Researcher: This site on a CdiI immunity protein domain-containing protein from Eubacteriales mixes oily side chains with charged ones. How can a minibinder cover the first kind without stranding the second away from water?

The target: MDESVQVKSIFNDFYVLFNANKGVLALYDKYKDSNLFMALIGNLDLAVESDANMIMKETYAFYKRYADRELSDEDWDAAVEDFKRINNAWDNQWCKEHMLELLGILEAQEKERKSKQVA

The starting binder: NEEEYDEPDRIIAKILLDILKKQGLVDDDEESIKKEEEKLLKKVKDIRKEYRIRRKKRKSEFYVLFENYL

The predicted pose of the binder on its target:
């Protein structure tokens, strides 16, 4: 299972939920094992307090910037700075919760890569 | 606390119910809408509870560093 393909799929399907006719229960059946999806749906009441579409565009761009590649210490410093900047700019808990899940996905990818290198 | 869980659960359930009504997936009589809302409320409560459990189990270094941003 390619985590980056799943992240893209979740963002696409959740964006459609806001803007078109797609059943949320079908999305739950498809994505219930994803912590990212659970953060998006479980804080949905707070998404309506801000511009959810623009938030999602920015948080997905953040993920794409750092996903699927080796991250140097400088890359991690940049990711931390972007995380802080995005969350401070939107000041929205829905944004904060799923941004944290995205950062966790990036961290898990790096730990898996380092484990294979050491082994 | 119970009131905190009830209010966000109800708001999310109403958002999702409105989406289903626009999709024509809920009969438009009052009893059908009420039953669907109760089903969504139960599902949302389960989702939020499960997410909180998963969040507590995470031992990411970033969760420790960024608790002040949540």

Modeller: Each candidate makes replacements in the working design, the best binder so far, and is compared with it. All structures and binding effects are computed, not measured, and may be mistaken.

Researcher: Should Ile12→Asn, Tyr51→Val and Arg58→Lys go into affinity maturation?

Modeller: No; predicted binding falls sharply, with no reliable pose. Ile12 rests on target Leu44 and Asp45, Tyr51 hydrogen-bonds to target Glu97 and Glu101, and Arg58 pairs with Glu101. Packing and polar bonds may both suffer.

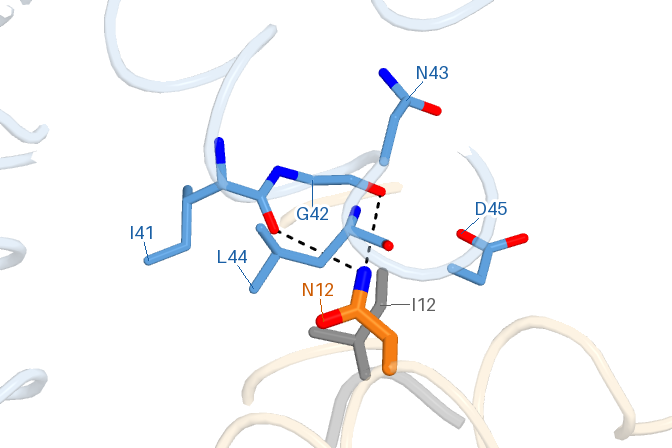
Ile12→Asn near target Leu44 and Asp45, with the old side chain gray, the new one orange and target residues blue. These views use one predicted model apiece and draw its polar contacts as dashes; the text goes by what most predictions agree on, which may be fewer bonds.

Researcher: Could Ile15→Val, Ser60→Thr and Leu70→Lys give a tighter hold?

Modeller: No, the modelled hold loosens. Val15 keeps its partners, and position 70 trades target Lys96 for a salt bridge with Asp91. However, Ser60's hydrogen bond to target Glu107 disappears, as does one from the binder's Glu61 backbone, perhaps outweighing that bridge.

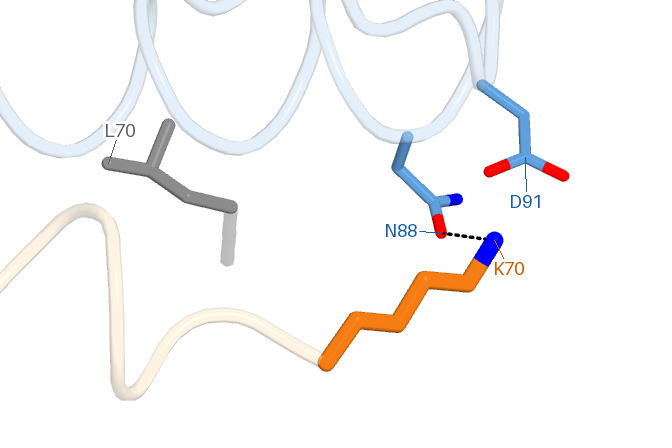
Leu70→Lys near target Asn88 and Asp91, with the old binder overlaid on the new pose.

Researcher: True or false: Ile12→Leu, Tyr51→Arg and Tyr63→Ser would boost affinity.

Modeller: False; predicted affinity drops steeply, and no dependable pose emerges. The tyrosines cover target Met38, Ala39 and Leu100, and both bond to Glu101, so losing their rings plausibly uncovers that surface.

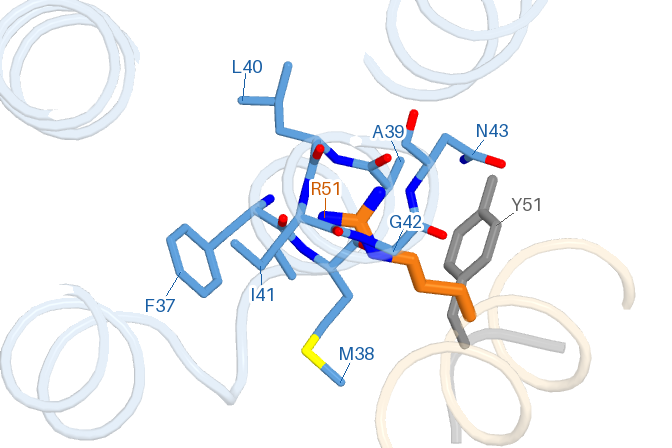
Tyr51→Arg overlaid on the earlier pose, near target Met38 and Ala39.

Researcher: Do Ile11→Val, Ile12→Tyr and Glu36→Lys leave binding intact?

Modeller: No, predicted binding is badly impaired and the placement uncertain. Originally both isoleucines touch target Asp45, while Glu36 only grazes target Leu25. Tyrosine may be too bulky for position 12, though its effect isn't isolated.

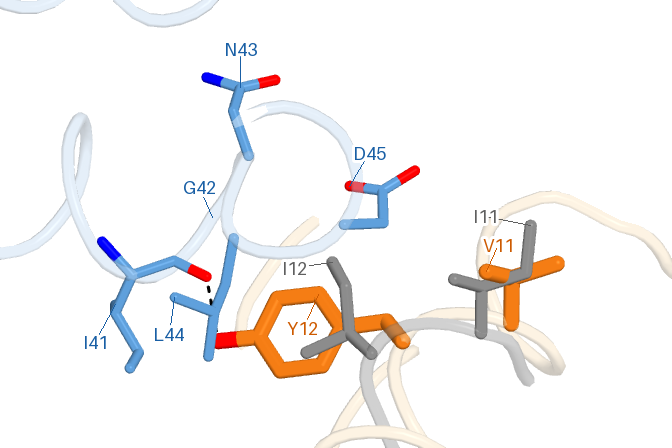
Ile12→Tyr and Ile11→Val near target Leu44 and Asp45.

Researcher: Would Ile12→Val and Arg48→Asn compromise the hold?

Modeller: Yes, the predicted hold weakens, without a trustworthy pose. Valine shortens the side chain lying against target Leu44, and asparagine probably cannot reach the target's Gly42 backbone, to which Arg48 hydrogen-bonds.

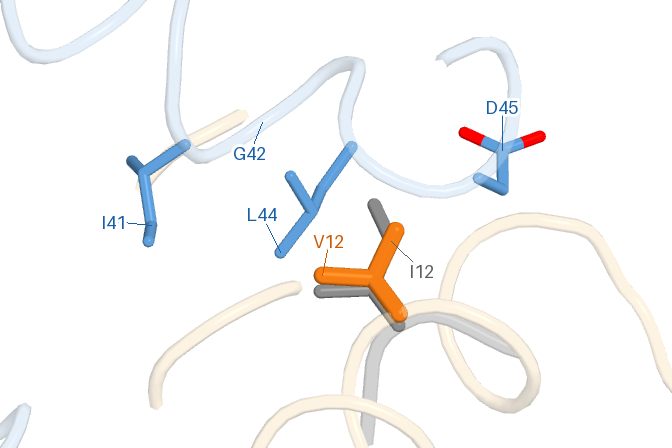
Ile12→Val near target Gly42, Leu44 and Asp45.

Researcher: Do Ile11→Leu and Leu20→Phe hurt binding?

Modeller: Yes, they are predicted to hurt it. Ile11 lies against target Asp45 and Leu20 just brushes target Gly23. A ring might crowd that spot, but the new pose is too uncertain to tell.

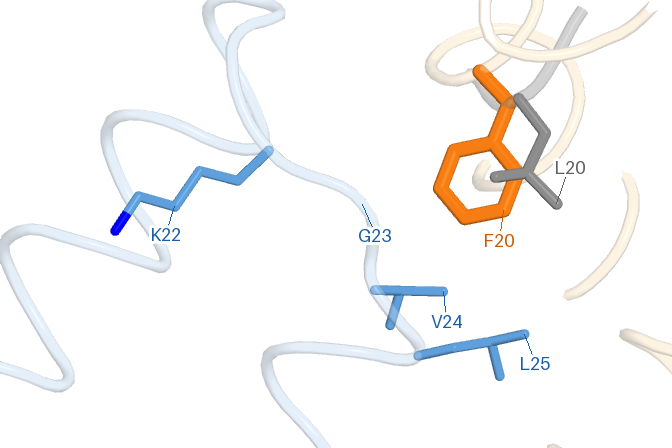
Leu20→Phe near target Gly23 and Val24.

Researcher: Should Gln23→Glu, Phe62→Trp and Leu70→Phe go forward?

Modeller: Optional; predicted binding is about the same. Trp62 adds a hydrogen bond to target Glu107 and Phe70 packs more broadly, but position 23 loses its bond to target Lys22, and the binder's Glu61 backbone releases Glu107. These may cancel out. The starting binder remains the working design.

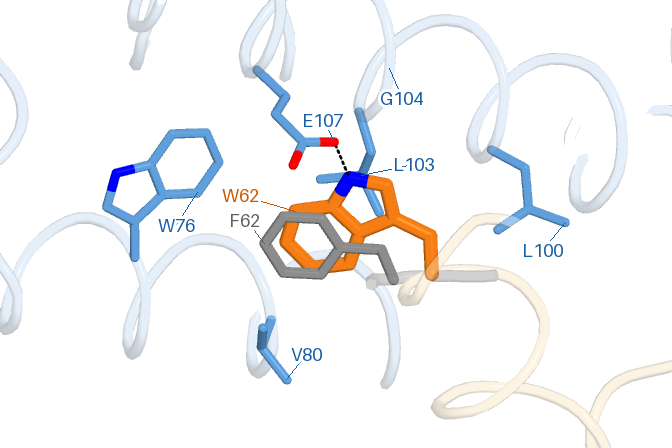
Phe62→Trp among target Trp76, Val80, Leu103 and Glu107.

Researcher: Could Gln23→Asn and Lys43→Leu tighten the hold?

Modeller: Yes, the modelled hold tightens, and both join the working design. Where Lys43 meets only target Tyr28, Leu43 also reaches Val24 and Leu25, an oily patch that plausibly suits leucine. Asn23 gives up the bond to the target's Lys22 backbone and rests on Asn21.

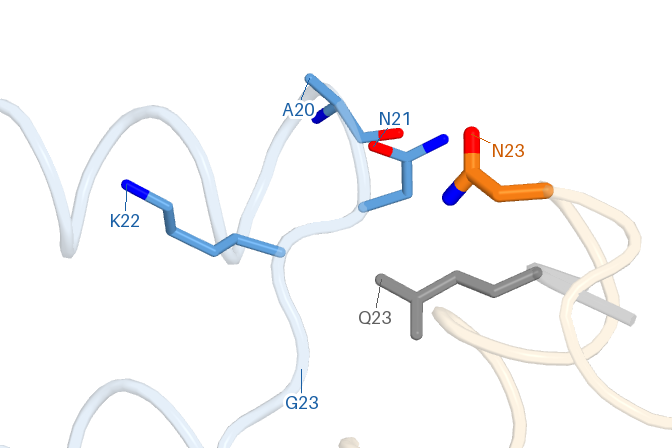
Gln23→Asn near target Asn21 and Lys22.

Researcher: True or false: Ile11→Asn, Ile47→Trp and Phe62→Tyr would raise affinity.

Modeller: False; computed affinity goes down. Asn11 scarcely reaches target Asp45, though Tyr62 adds target Val80. Trp47 gains target Val24 while the binder's Leu43 loses Val24 and Tyr28, suggesting that the large ring displaces its neighbour.

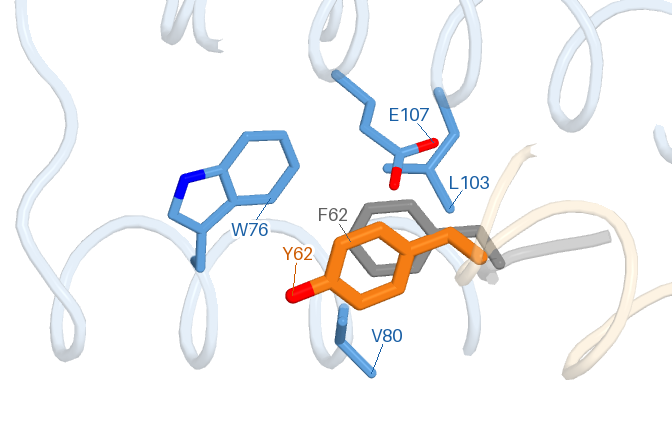
Phe62→Tyr among target Trp76, Val80, Leu103 and Glu107.

Researcher: Do Asn23→Lys, Arg54→Leu and Phe62→Ile preserve binding?

Modeller: No, they impair predicted binding. Lys23 gains a bond to the target's Asn19 backbone, but leucine cannot reproduce Arg54's hydrogen bonds to target Lys32 and Asn35, and Ile62 loses target Trp76. Either loss could matter.

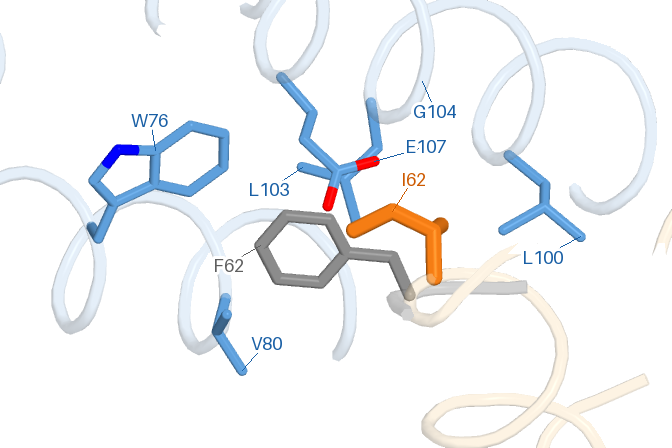
Phe62→Ile near target Trp76, Leu103 and Glu107.

Researcher: Would Ile15→Glu, Ile47→Glu and Leu70→Met weaken the hold?

Modeller: Yes, severely in the prediction, which finds no convincing pose. Ile15 covers target Leu44 and Val48, and Ile47 covers target Tyr28, Met38 and Ile41. Burying carboxylates against such nonpolar surfaces is probably costly.

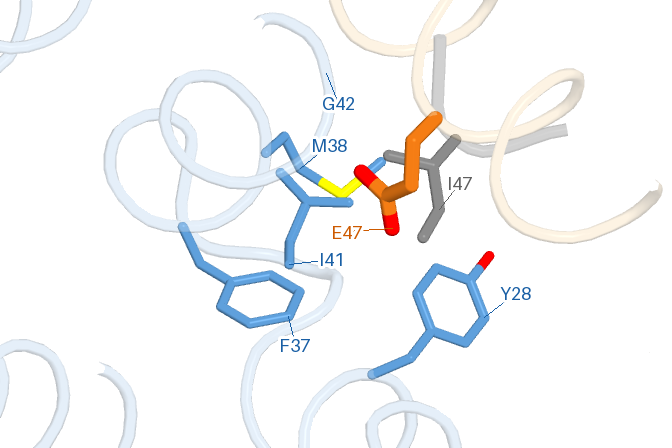
Ile47→Glu overlaid on the earlier pose, near target Tyr28, Met38 and Ile41.

Researcher: Do Asp46→Lys, Phe62→Tyr and Phe66→Leu hurt binding?

Modeller: No, they are predicted to help, and all are kept. Lys46 lies against target Tyr28, whereas aspartate has no steady partner. Yet Tyr62 retains only target Leu103, and Leu66 only target Phe83, so contacts don't fully explain the gain.

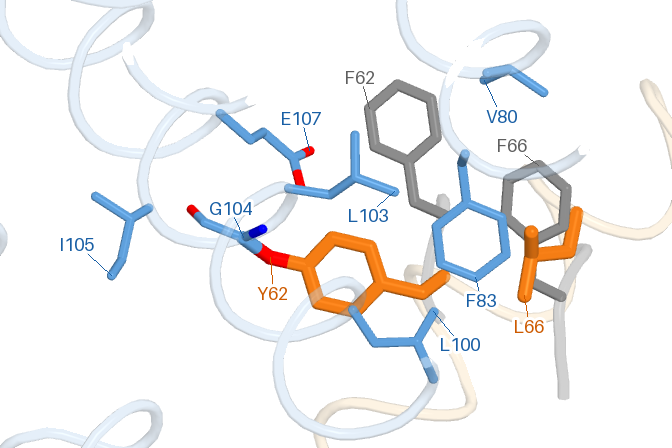
Phe62→Tyr and Phe66→Leu near target Phe83 and Leu103.

Researcher: Should Ile11→Arg and Leu70→Asn go into affinity maturation?

Modeller: Yes; predicted binding improves, and both enter the working design. Arg11 still packs against target Asp45 and adds a salt bridge to it, a plausible source of the gain. Position 70, by now without a steady partner, only skims target Asn88 as asparagine.

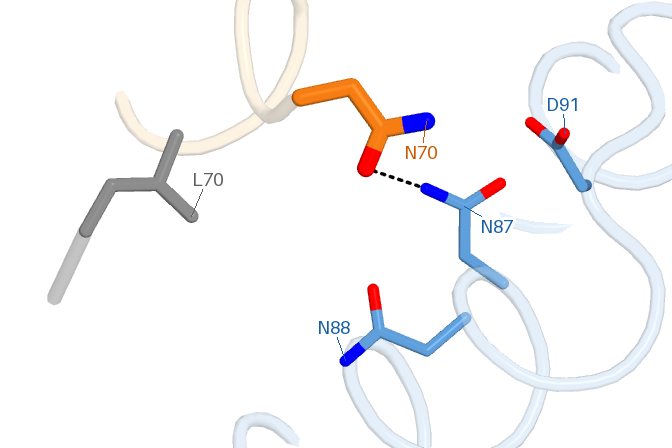
Leu70→Asn near target Asn88, with the old binder overlaid on the new pose.

Researcher: Could Arg11→His, Arg48→Lys and Tyr62→Ile strengthen the hold?

Modeller: No, the modelled hold is far looser. His11 loses the salt bridge to target Asp45, Lys48 the hydrogen bond to target Gly42, and Ile62 the contact with target Val80, which Tyr62 makes in the current working design. Mostly neutral histidine and single-amine lysine may be poor substitutes for arginine here.

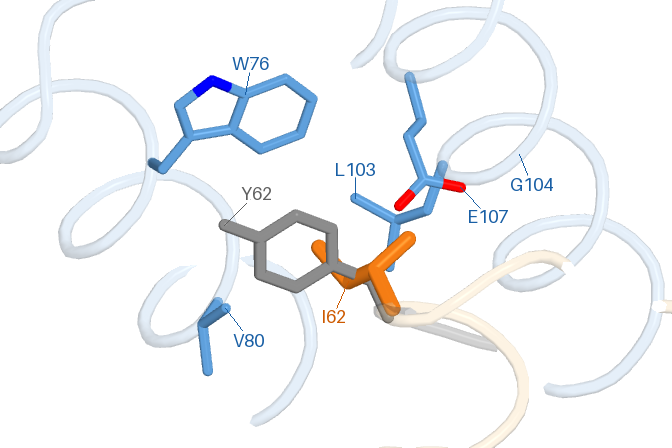
Tyr62→Ile among target Trp76, Val80, Leu103 and Glu107.

Researcher: True or false: Ser60→Gly, Glu61→Lys and Tyr63→Phe would boost affinity.

Modeller: True, predicted affinity rises, and all are carried forward. Lys61 removes a negative charge beside target Glu107. Ser60's hydrogen bond goes, but the binder's backbone at 62 and 63 now bonds to Glu107, and Phe63 stays on target Leu100. Less repulsion may let the start of this helix settle onto the carboxylate.

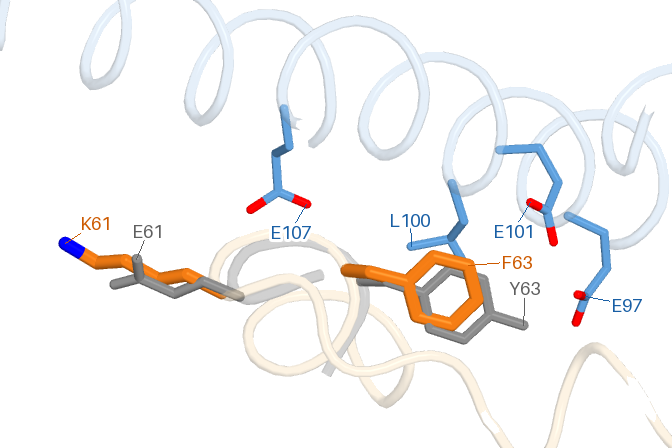
Tyr63→Phe and Glu61→Lys near target Leu100 and Glu107.

Researcher: Do Asn23→Asp and Arg54→Glu leave binding intact?

Modeller: No, predicted binding suffers. Position 23 shifts from target Ala20 to Asn21. Arg54 bonds to the target's Lys32 backbone and Asn35 and leans on Met38, whereas Glu54 merely grazes Asn35, presumably because it is shorter and cannot donate those bonds.

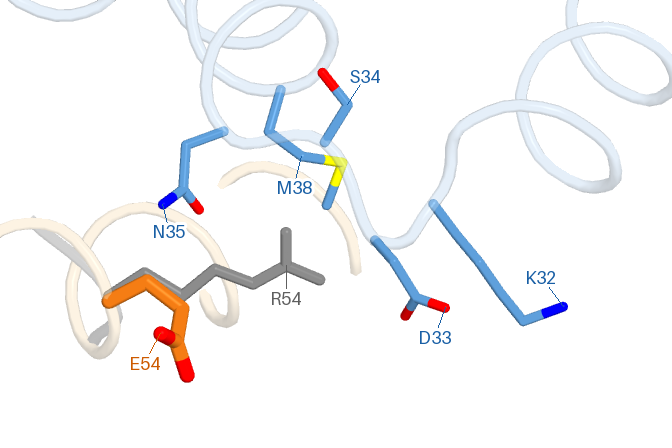
Arg54→Glu near target Lys32, Asn35 and Met38.

Researcher: Which design comes out best overall?

Modeller: The one carrying Ile11→Arg, Gln23→Asn, Lys43→Leu, Asp46→Lys, Ser60→Gly, Glu61→Lys, Phe62→Tyr, Tyr63→Phe, Phe66→Leu and Leu70→Asn. It is predicted to bind far better than the start, with a confidently modelled interface.

Its sequence: NEEEYDEPDRRIAKILLDILKKNGLVDDDEESIKKEEEKLLKLVKKIRKEYRIRRKKRKGKYFVLLENYN

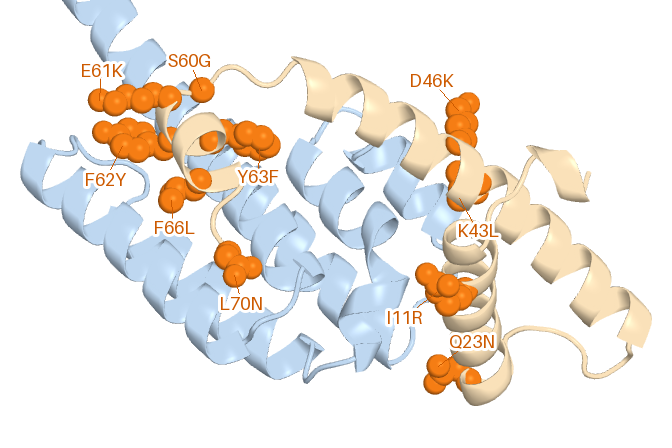
The whole final complex, with the target pale blue, the binder pale orange and side chains that differ from the start as orange spheres.

Researcher: What does this target want from a binder?

Modeller: Replacements come in groups, so individual roles are inferred. The predictions favor aliphatic side chains at binder positions 12, 15, 43 and 47, covering the patches around target Leu44 and Tyr28, and aromatic rings at 51, 62 and 63, against target Met38, Trp76 and Leu100 respectively.

Around these, they favor binder arginines: 11 and 58 for target Asp45 and Glu101, and 48 and 54 for the target's backbone. Target Glu107 seems best met by backbone hydrogen bonds from binder positions 61 to 63, with no acid beside it. They disfavor candidates that replace the binder's Ile12 or Tyr51, put charge or extra bulk at 47, or give up those arginines.